# Reading an antibody interface on a peptidyl-prolyl isomerase

## The starting interface

The starting design is an antibody Fv modelled against a peptidyl-prolyl cis-trans isomerase.

Target: MKVATISTNKGDIRLELFADKAPKTVANFEKLASEGFYDGLKFHRVIEDFMIQTGCPNGTGTGGPGYTFEDEFHPELKHSGPGVLSMANAGPNTNGSQFFITHVKTDWLDGKHSVFGQVIGDSQDVVDSIQQGDVMEKVSVTEE

Starting design: VH: QVQLLESGAVLARPGTSVKISCKASGFTFDDRRMHWVKQRPGQGLEWIGGNKPKKGNAMYDPKFQGRVTITADTSTSTVFMELSSLRSEDTAVYYCARLNPSDESYWGQGTLVTVSS VL: DIQMTQSPSSLSASVGDRVTITCKASQDLLKVLSWYQQKPEKAPKSLIYYASELADGVPSRFSGSGSGTDYTLTISSLQPEDFATYYCLQSFGYPYTFGGGTKVEIK

The predicted pose of the binder on its target:
Amino acid sequence: MKVATISTNKGDIRLELFADKAPKTVANFEKLASEGFYDGLKFHRVIEDFMIQTGCPNGTGTGGPGYTFEDEFHPELKHSGPGVLSMANAGPNTNGSQFFITHVKTDWLDGKHSVFGQVIGDSQDVVDSIQQGDVMEKVSVTEE
Amino acid sequence: QVQLLESGAVLARPGTSVKISCKASGFTFDDRRMHWVKQRPGQGLEWIGGNKPKKGNAMYDPKFQGRVTITADTSTSTVFMELSSLRSEDTAVYYCARLNPSDESYWGQGTLVTVSS
Amino acid sequence: DIQMTQSPSSLSASVGDRVTITCKASQDLLKVLSWYQQKPEKAPKSLIYYASELADGVPSRFSGSGSGTDYTLTISSLQPEDFATYYCLQSFGYPYTFGGGTKVEIK
């Protein structure tokens, strides 16, 4: 089981990554994490009772890793509750580096944003405490 | 099946306080913010404020100038609004609500508060 | 504070008419805007959330659109039960602010 740990100034967010059902998206996230791309990036968009969004290298929501890739949808991977890890985009097939984690069910995003992970344990409390401007100090992926 | 059930109508005198309640059922009472909304007779909707039932961090519209307090009792799934120093402009229906930016919102039936001079 | 300007304040329409109601915000809402319907002496009811998403059970004749500062609620073919007052709400930032409302009346 691949696990992402996002260490923030508010604590750690631990996420299962769905490498079998979303292999391309997980591979992109893992690559960027291993390169330190996410380290020091802020949560630039936080909407109460919706989600927290991050992964923009310039902190404005307009940046990415210098490339885009196609959507990766799976019938079993849905925005079915809190703690869903999913790709932000600017429309179909525009995935880059930005992602969000849900506060609540956002199933109207199904088929529009690629789900690739889920918060595990009790770290939803950390997700729920994140405010705009909070920082990902380190992002790592481990096999557990 | 989701229900927000507010307390009954209140008749109050100017200068006094009122505390009204909103009991939630049909969904898990979580730590998402619960809100209160004012509507004067024949007028539009006005956001008063909201609070998280467990962790707090109440937010209020400045127009209520420290006269409002929103609290909760998680053991009874109940949210309260207390409005003090009542005046005739406070005559209104008061709605509790769960205002969701990412899902449908839920509203109580409204509580009429009448402030008679 | 984010100011919400809703127009028109009232309109008269016949059954079958297409009705358009607008809300303009004083700043970008990033689509964090909801629409509500309120009938006399009733609580408001959800129609639209996140600018364009229909709440459960809302007829498909209702639609929402917009981005940035400009948002629109459309009723494609007005029905008798649609005569009501409509409100937008921005929940992007505190304090939350409603539009002034649009009363849709029978012609």
């Amino acid at each position: 089981m691949k696990v992402a740990t996002i260490s923030t100034n508010k604590g750690d967010i631990r996420l299962e990554l769905f490498a079998d059902k979303a292999p391309k998206t997980v591979a992109n996230f893992e690559k960027l994490a291993s390169e330190g791309f996410y380290d020091g990036l802020k949560f630039h968009r936080v909407i109460e009772d919706f989600m927290i969004q991050t992964g923009c290298p310039n902190g404005t929501g307009t940046g990415g890793p210098g490339y885009t890739f196609e959507d990766e949808f799976h019938p079993e991977l849905k925005h079915s509750g809190p703690g869903v890890l999913s790709m932000a985009n600017a429309g179909p097939n525009t995935n880059g580096s930005q992602f969000f984690i849900t506060h609540v069910k956002t199933d109207w995003l199904d088929g529009k944003h690629s789900v690739f992970g889920q918060v595990i344990g009790d770290s939803q409390d950390v997700v729920d405490s994140i405010q705009q401007g909070d920082v990902m100090e380190k992002v790592s992926v481990t096999e557990e | 099946q989701v229900q927000l059930l507010e307390s009954g109508a209140v008749l109050a005198r100017p200068g006094t306080s009122v505390k009204i309640s909103c009991k939630a059922s049909g969904f898990t009472f979580d730590d998402r913010r619960m809100h209160w909304v004012k509507q004067r007779p024949g007028q539009g909707l006005e956001w008063i404020g909201g609070n998280k039932p467990k962790k707090g961090n109440a937010m209020y519209d400045p127009k209520f100038q420290g006269r409002v307090t929103i609290t909760a009792d998680t053991s009874t799934s109940t949210v309260f609004m207390e409005l003090s120093s009542l005046r005739s402009e406070d005559t209104a229906v008061y709605y509790c609500a769960r205002l969701n930016p990412s899902d449908e919102s839920y509203w109580g039936q409204g509580t009429l508060v009448t402030v008679s001079s | 504070d984010i100011q919400m300007t809703q127009s028109p304040s009232s309109l008269s329409a016949s059954v079958g008419d297409r009705v358009t109601i607008t809300c303009k915000a004083s700043q970008d809402l990033l689509k964090v805007l909801s629409w509500y319907q309120q009938k006399p002496e009733k609580a408001p009811k959800s129609l639209i959330y996140y600018a364009s998403e229909l709440a459960d059970g809302v007829p498909s004749r209702f639609s929402g659109s917009g981005s940035g500062t400009d948002y629109t609620l459309t009723i494609s073919s007005l029905q008798p039960e649609d005569f009501a007052t409509y409100y937008c709400l921005q929940s992007f930032g505190y304090p939350y602010t409603f539009g002034g409302g649009t009363k849709v009346e029978i012609k």

Every structure and change in binding here comes from computation, not experiment. Heavy- and light-chain residues carry H: and L:, target residues have no prefix, and numbering is sequential along each chain.

H:Arg32 forms salt bridges with Asp49 and Asp128, and H:Arg33 with Glu48. H:Ser102 lies against Phe50 and Trp108, and L:Tyr49, L:Tyr50 and L:Glu53 also meet that tryptophan. Other light-chain residues cover Arg45 and Ile47. Each mutant is compared with the parent, the best design so far.

## CDR-H2 and the acidic rim

Problem: What does H:R32K + H:K52Y + L:E53R do?

Solution: Predicted affinity is far lower, so the parent stays. The substitutions alter a salt-bridging arginine, a lysine near Glu48 and Asp128, and a neighbor of Trp108. The mutant cannot be placed reliably, so its contacts offer no explanation.

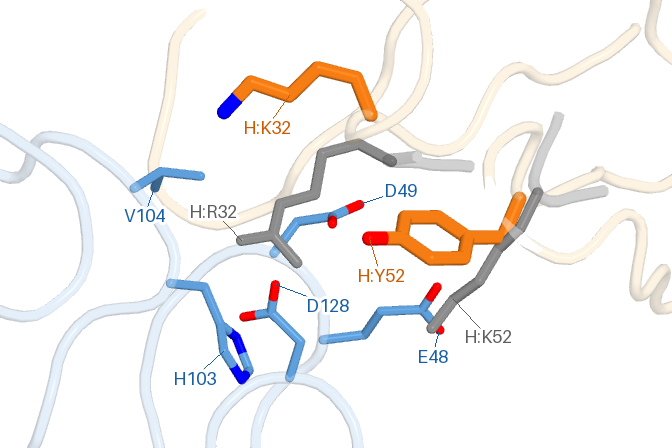
H:R32K + H:K52Y overlaid on the parent's pose near Glu48, Asp49 and Asp128, with old side chains gray, new ones orange and target residues blue. These views use one predicted model apiece and draw its polar contacts as dashes; the description keeps to bonds found in a majority of the models.

Problem: How does H:K55F + L:Y94F fare?

Solution: Predicted binding is improved, and this becomes the parent. In CDR-H2, H:Lys55 only grazes Asp125, whereas phenylalanine rests against helical Asp128 and Ser129. L:Phe94 still touches Glu48 without the tyrosine's hydrogen bond. H:Lys52 and H:Lys54 gain salt bridges to Glu48 and Asp125, plausibly helping to offset lost hydrogen bonds.

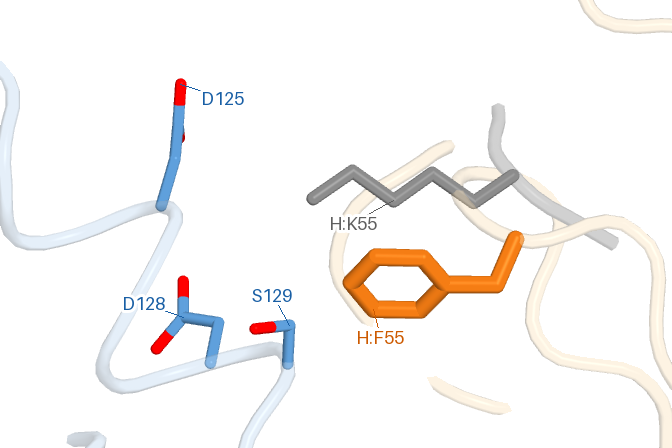
H:K55F beside Asp125, Asp128 and Ser129.

Problem: What follows from H:N57S + L:F92V?

Solution: The pair is computed to be favorable and is carried forward. Neither residue at H:57 holds a lasting contact, and in CDR-L3 valine meets Ile47 just as phenylalanine does. The contacts leave the gain unexplained.

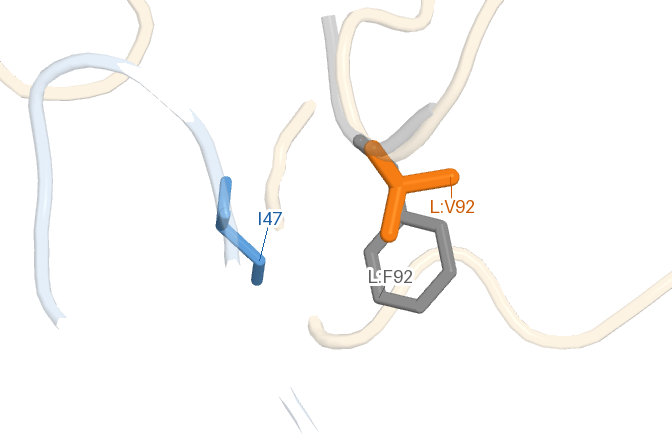
L:F92V beside Ile47.

Problem: What happens with H:R32H + H:F55H?

Solution: Predicted binding is reduced, and both are dropped. H:Arg32, only lightly engaged in this parent, gives way to a histidine without steady contact. The smaller, more polar ring of H:His55 just brushes Asp128, and H:Lys52 loses its bridges to Glu48 and Asp49. Poorer packing and charge pairing may both contribute.

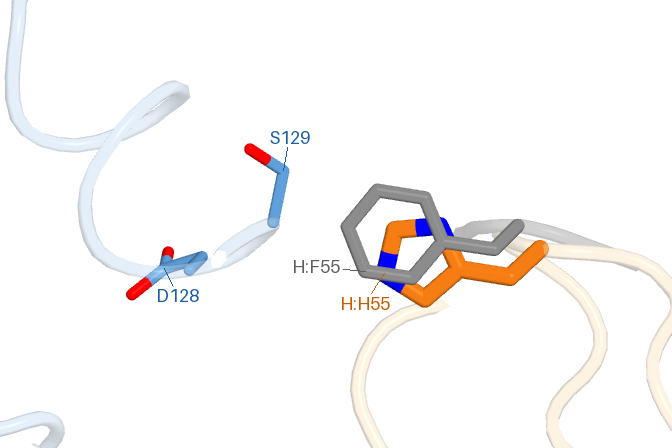
H:F55H beside Asp128 and Ser129.

Problem: How does H:F55Y + L:V92K compare?

Solution: It is predicted to weaken binding greatly and is discarded. No dependable pose emerges. The added hydroxyl may crowd the helix, or the lysine's charge may suit nonpolar Ile47 poorly, but the pair cannot be separated.

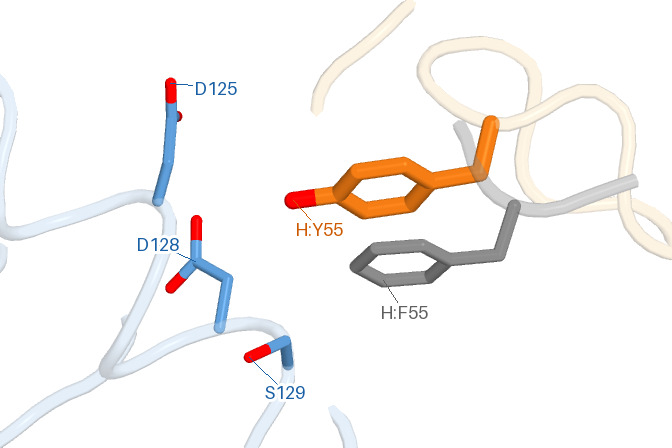
H:F55Y beside Asp125, Asp128 and Ser129.

## The light chain across Arg45, Ile47 and Trp108

Problem: What is the effect of H:R32K + H:R33P + L:Y50L?

Solution: Predicted affinity is lower, leaving the parent in place. H:Lys32 pairs with Asp49, but proline, though touching Asp49, cannot replace the bridge from H:Arg33 to Glu48. L:Tyr50 spans Phe50 and Trp108, while leucine reaches only Trp108. These losses probably outweigh the new pairing.

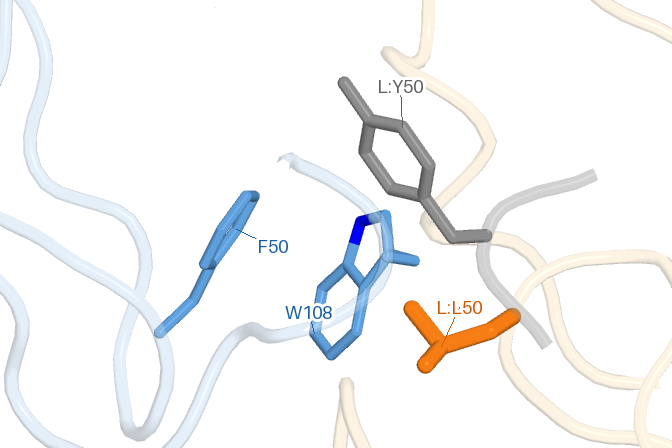
L:Y50L beside Phe50 and Trp108.

Problem: What does L:L30F do by itself?

Solution: It is predicted to strengthen binding and joins the parent. Both CDR-L1 side chains lie against Arg45, and a flat aromatic ring may suit arginine's planar, charged group better. The gain comes despite L:Val92 slipping from Ile47.

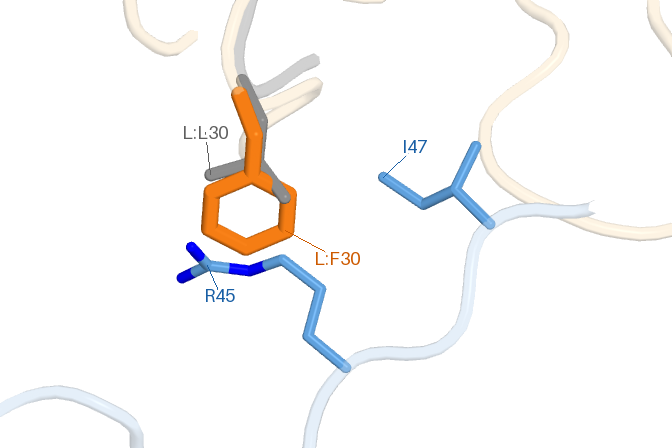
L:L30F beside Arg45 and Ile47.

Problem: And L:G93S?

Solution: Predicted binding is essentially unchanged, so glycine stays. Neither residue engages the target steadily, which probably leaves the hydroxyl little to contribute.

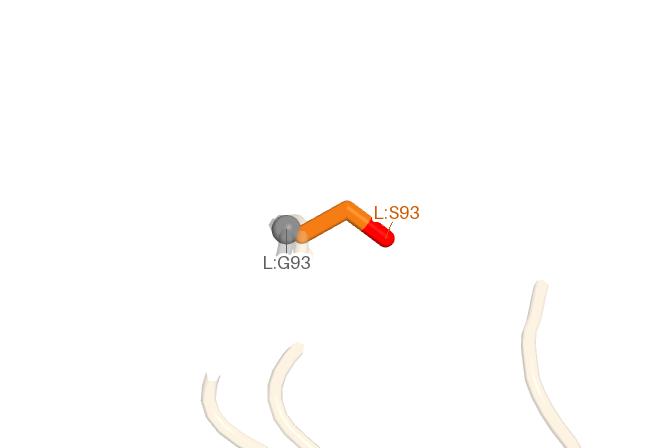
L:G93S, with no target residue close enough to draw.

Problem: What comes of L:Y49L + L:F94L?

Solution: The pair is computed to be strongly unfavorable and is set aside. In the parent, framework L:Tyr49 meets Trp108 and L:Phe94 meets Glu48. Leucines may cover these surfaces less well than rings, though the mutant's placement is too uncertain to tell.

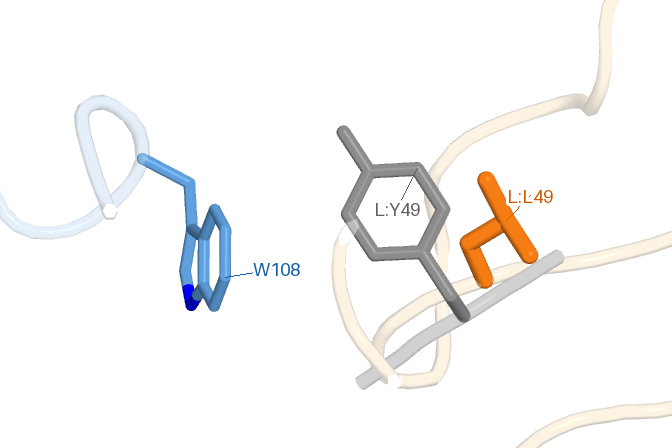
L:Y49L beside Trp108.

Problem: Where does H:R32L + L:F30W + L:Y49R lead?

Solution: Predicted binding is reduced, and the parent stands. H:Leu32 contacts Asp49, L:Trp30 adds Ile47 and a backbone hydrogen bond to Arg45, and L:Arg49 still meets Trp108. H:Ser102 trades its packing against Trp108 for a hydrogen bond. The added contacts do not explain the decline, although leucine offers Asp49 no countercharge.

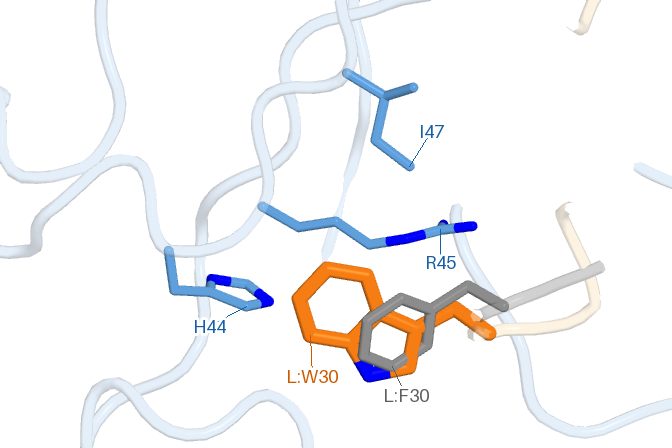
L:F30W beside His44, Arg45 and Ile47.

Problem: What about H:K52Y + L:V92F?

Solution: Predicted affinity is much lower, and neither is kept. No reliable pose is found. Tyrosine removes the charge that pairs H:Lys52 with Asp49, while L:92 regains its starting ring near Ile47. Both mutants containing H:K52Y fare very poorly, which casts suspicion on it without isolating it.

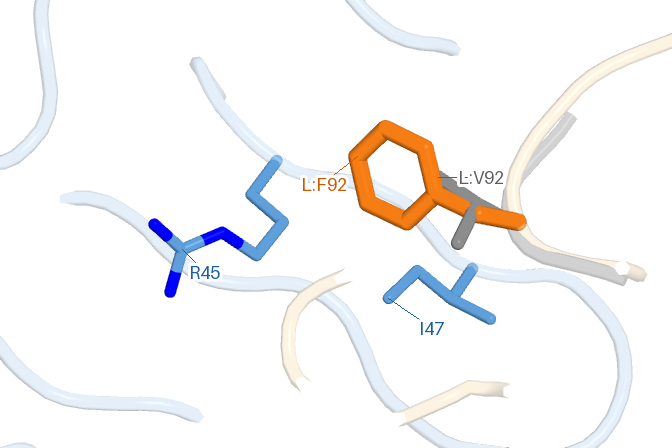
L:V92F overlaid on the parent's pose beside Arg45 and Ile47.

## CDR-H3 and its neighbors

Problem: What results from H:D31G + H:S102L + L:E53R?

Solution: Predicted affinity is higher, making this the parent. H:Ser102 hydrogen-bonds to the Asp49 backbone and touches Trp108; leucine gives up that bond but nestles against both Phe50 and Trp108. L:Arg53 keeps the Trp108 contact, and H:Gly31 removes a negative charge near Asp49. Better nonpolar packing and less repulsion may both help.

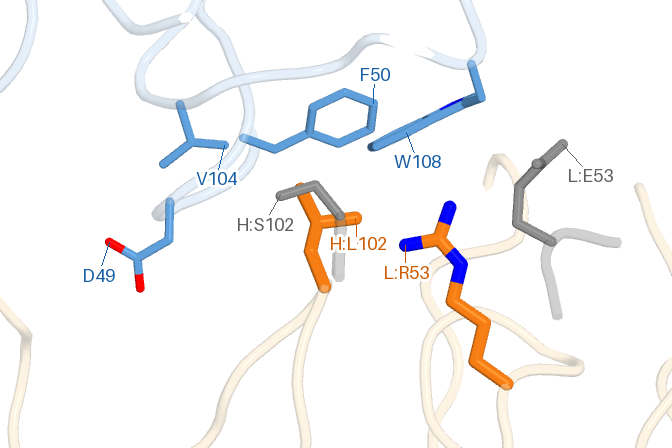
H:S102L + L:E53R beside Asp49, Phe50, Val104 and Trp108.

Problem: How does H:L102G change things?

Solution: Predicted binding is sharply reduced, so leucine remains. Glycine loses Phe50 and scarcely reaches Trp108, although L:Tyr50 picks up Phe50. This lone substitution suggests that the aromatic patch needs a side chain here; glycine may also loosen the loop.

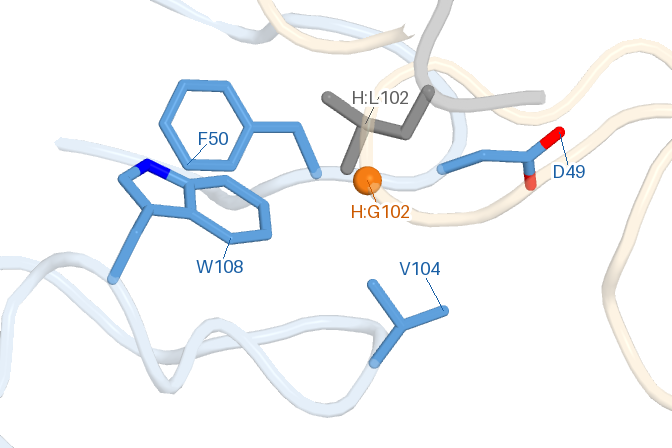
H:L102G beside Asp49, Phe50, Val104 and Trp108.

Problem: What does H:R33S + H:L102V + L:Y50T bring?

Solution: The combination is predicted to weaken binding and is not adopted. Valine still touches both aromatics. H:Ser33 exchanges the Glu48 salt bridge for hydrogen bonds to Asp49, and L:Thr50 touches Trp108 without the tyrosine's hydrogen bond. A new bridge from L:Arg53 to Asp107 apparently fails to compensate.

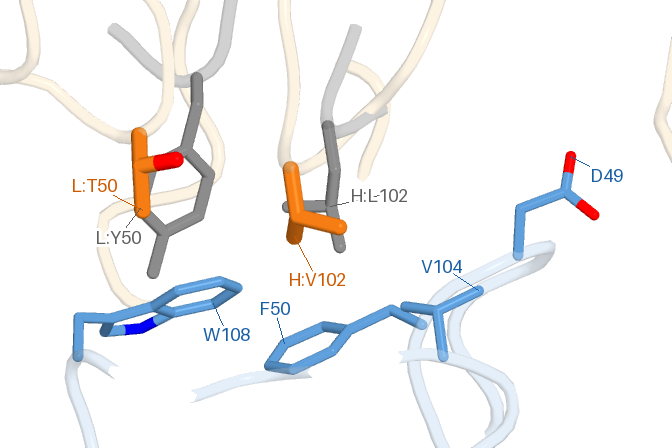
H:L102V + L:Y50T beside Asp49, Phe50, Val104 and Trp108.

Problem: How does H:R32K + H:A58I + L:S91L perform?

Solution: It is computed to be favorable and is adopted. Lysine preserves the arginine's bridge to Asp49, H:58 stays clear of the target, and L:91 still only skims Ile47. H:Pro101 shifts from Asp49 to Ile47 and Glu48. The new side chains may reshape the loops, but none can be credited alone.

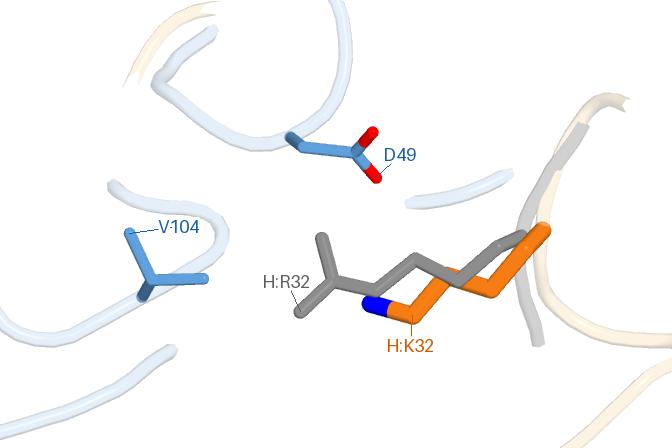
H:R32K beside Asp49 and Val104.

## What the target wants

This last mutant is the best overall, with a confidently modelled interface and far higher predicted affinity than the start.

Final design: VH: QVQLLESGAVLARPGTSVKISCKASGFTFDGKRMHWVKQRPGQGLEWIGGNKPKFGSIMYDPKFQGRVTITADTSTSTVFMELSSLRSEDTAVYYCARLNPLDESYWGQGTLVTVSS VL: DIQMTQSPSSLSASVGDRVTITCKASQDLFKVLSWYQQKPEKAPKSLIYYASRLADGVPSRFSGSGSGTDYTLTISSLQPEDFATYYCLQLVGFPYTFGGGTKVEIK

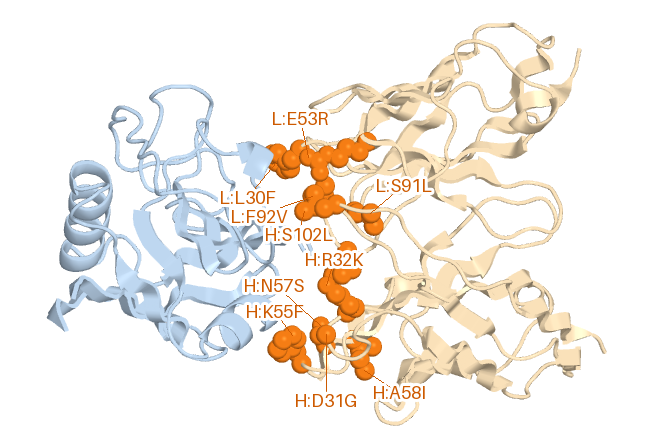
The final complex, with the target pale blue, the binder pale orange and side chains that differ from the start as orange spheres.

The predictions favor positive charges along the acidic rim: H:Lys32 and H:Arg98 for Asp49, H:Arg33 and H:Lys52 for Glu48, and H:Lys54 for Asp125. They favor a substantial nonpolar side chain at H:102 against Phe50 and Trp108, with L:Tyr50 alongside. Phenylalanine suits L:30 over Arg45 and, on evidence from combined substitutions, H:55 against the helix and L:94 against Glu48. H:Pro101 and L:Val32 supply nonpolar cover for Ile47.

The clearest thing to avoid is glycine at H:102. Mutants that remove the charge at H:32, H:33 or H:52, or the ring at L:49 or L:50, also have lower predicted affinity, though each carries other substitutions that may share the responsibility.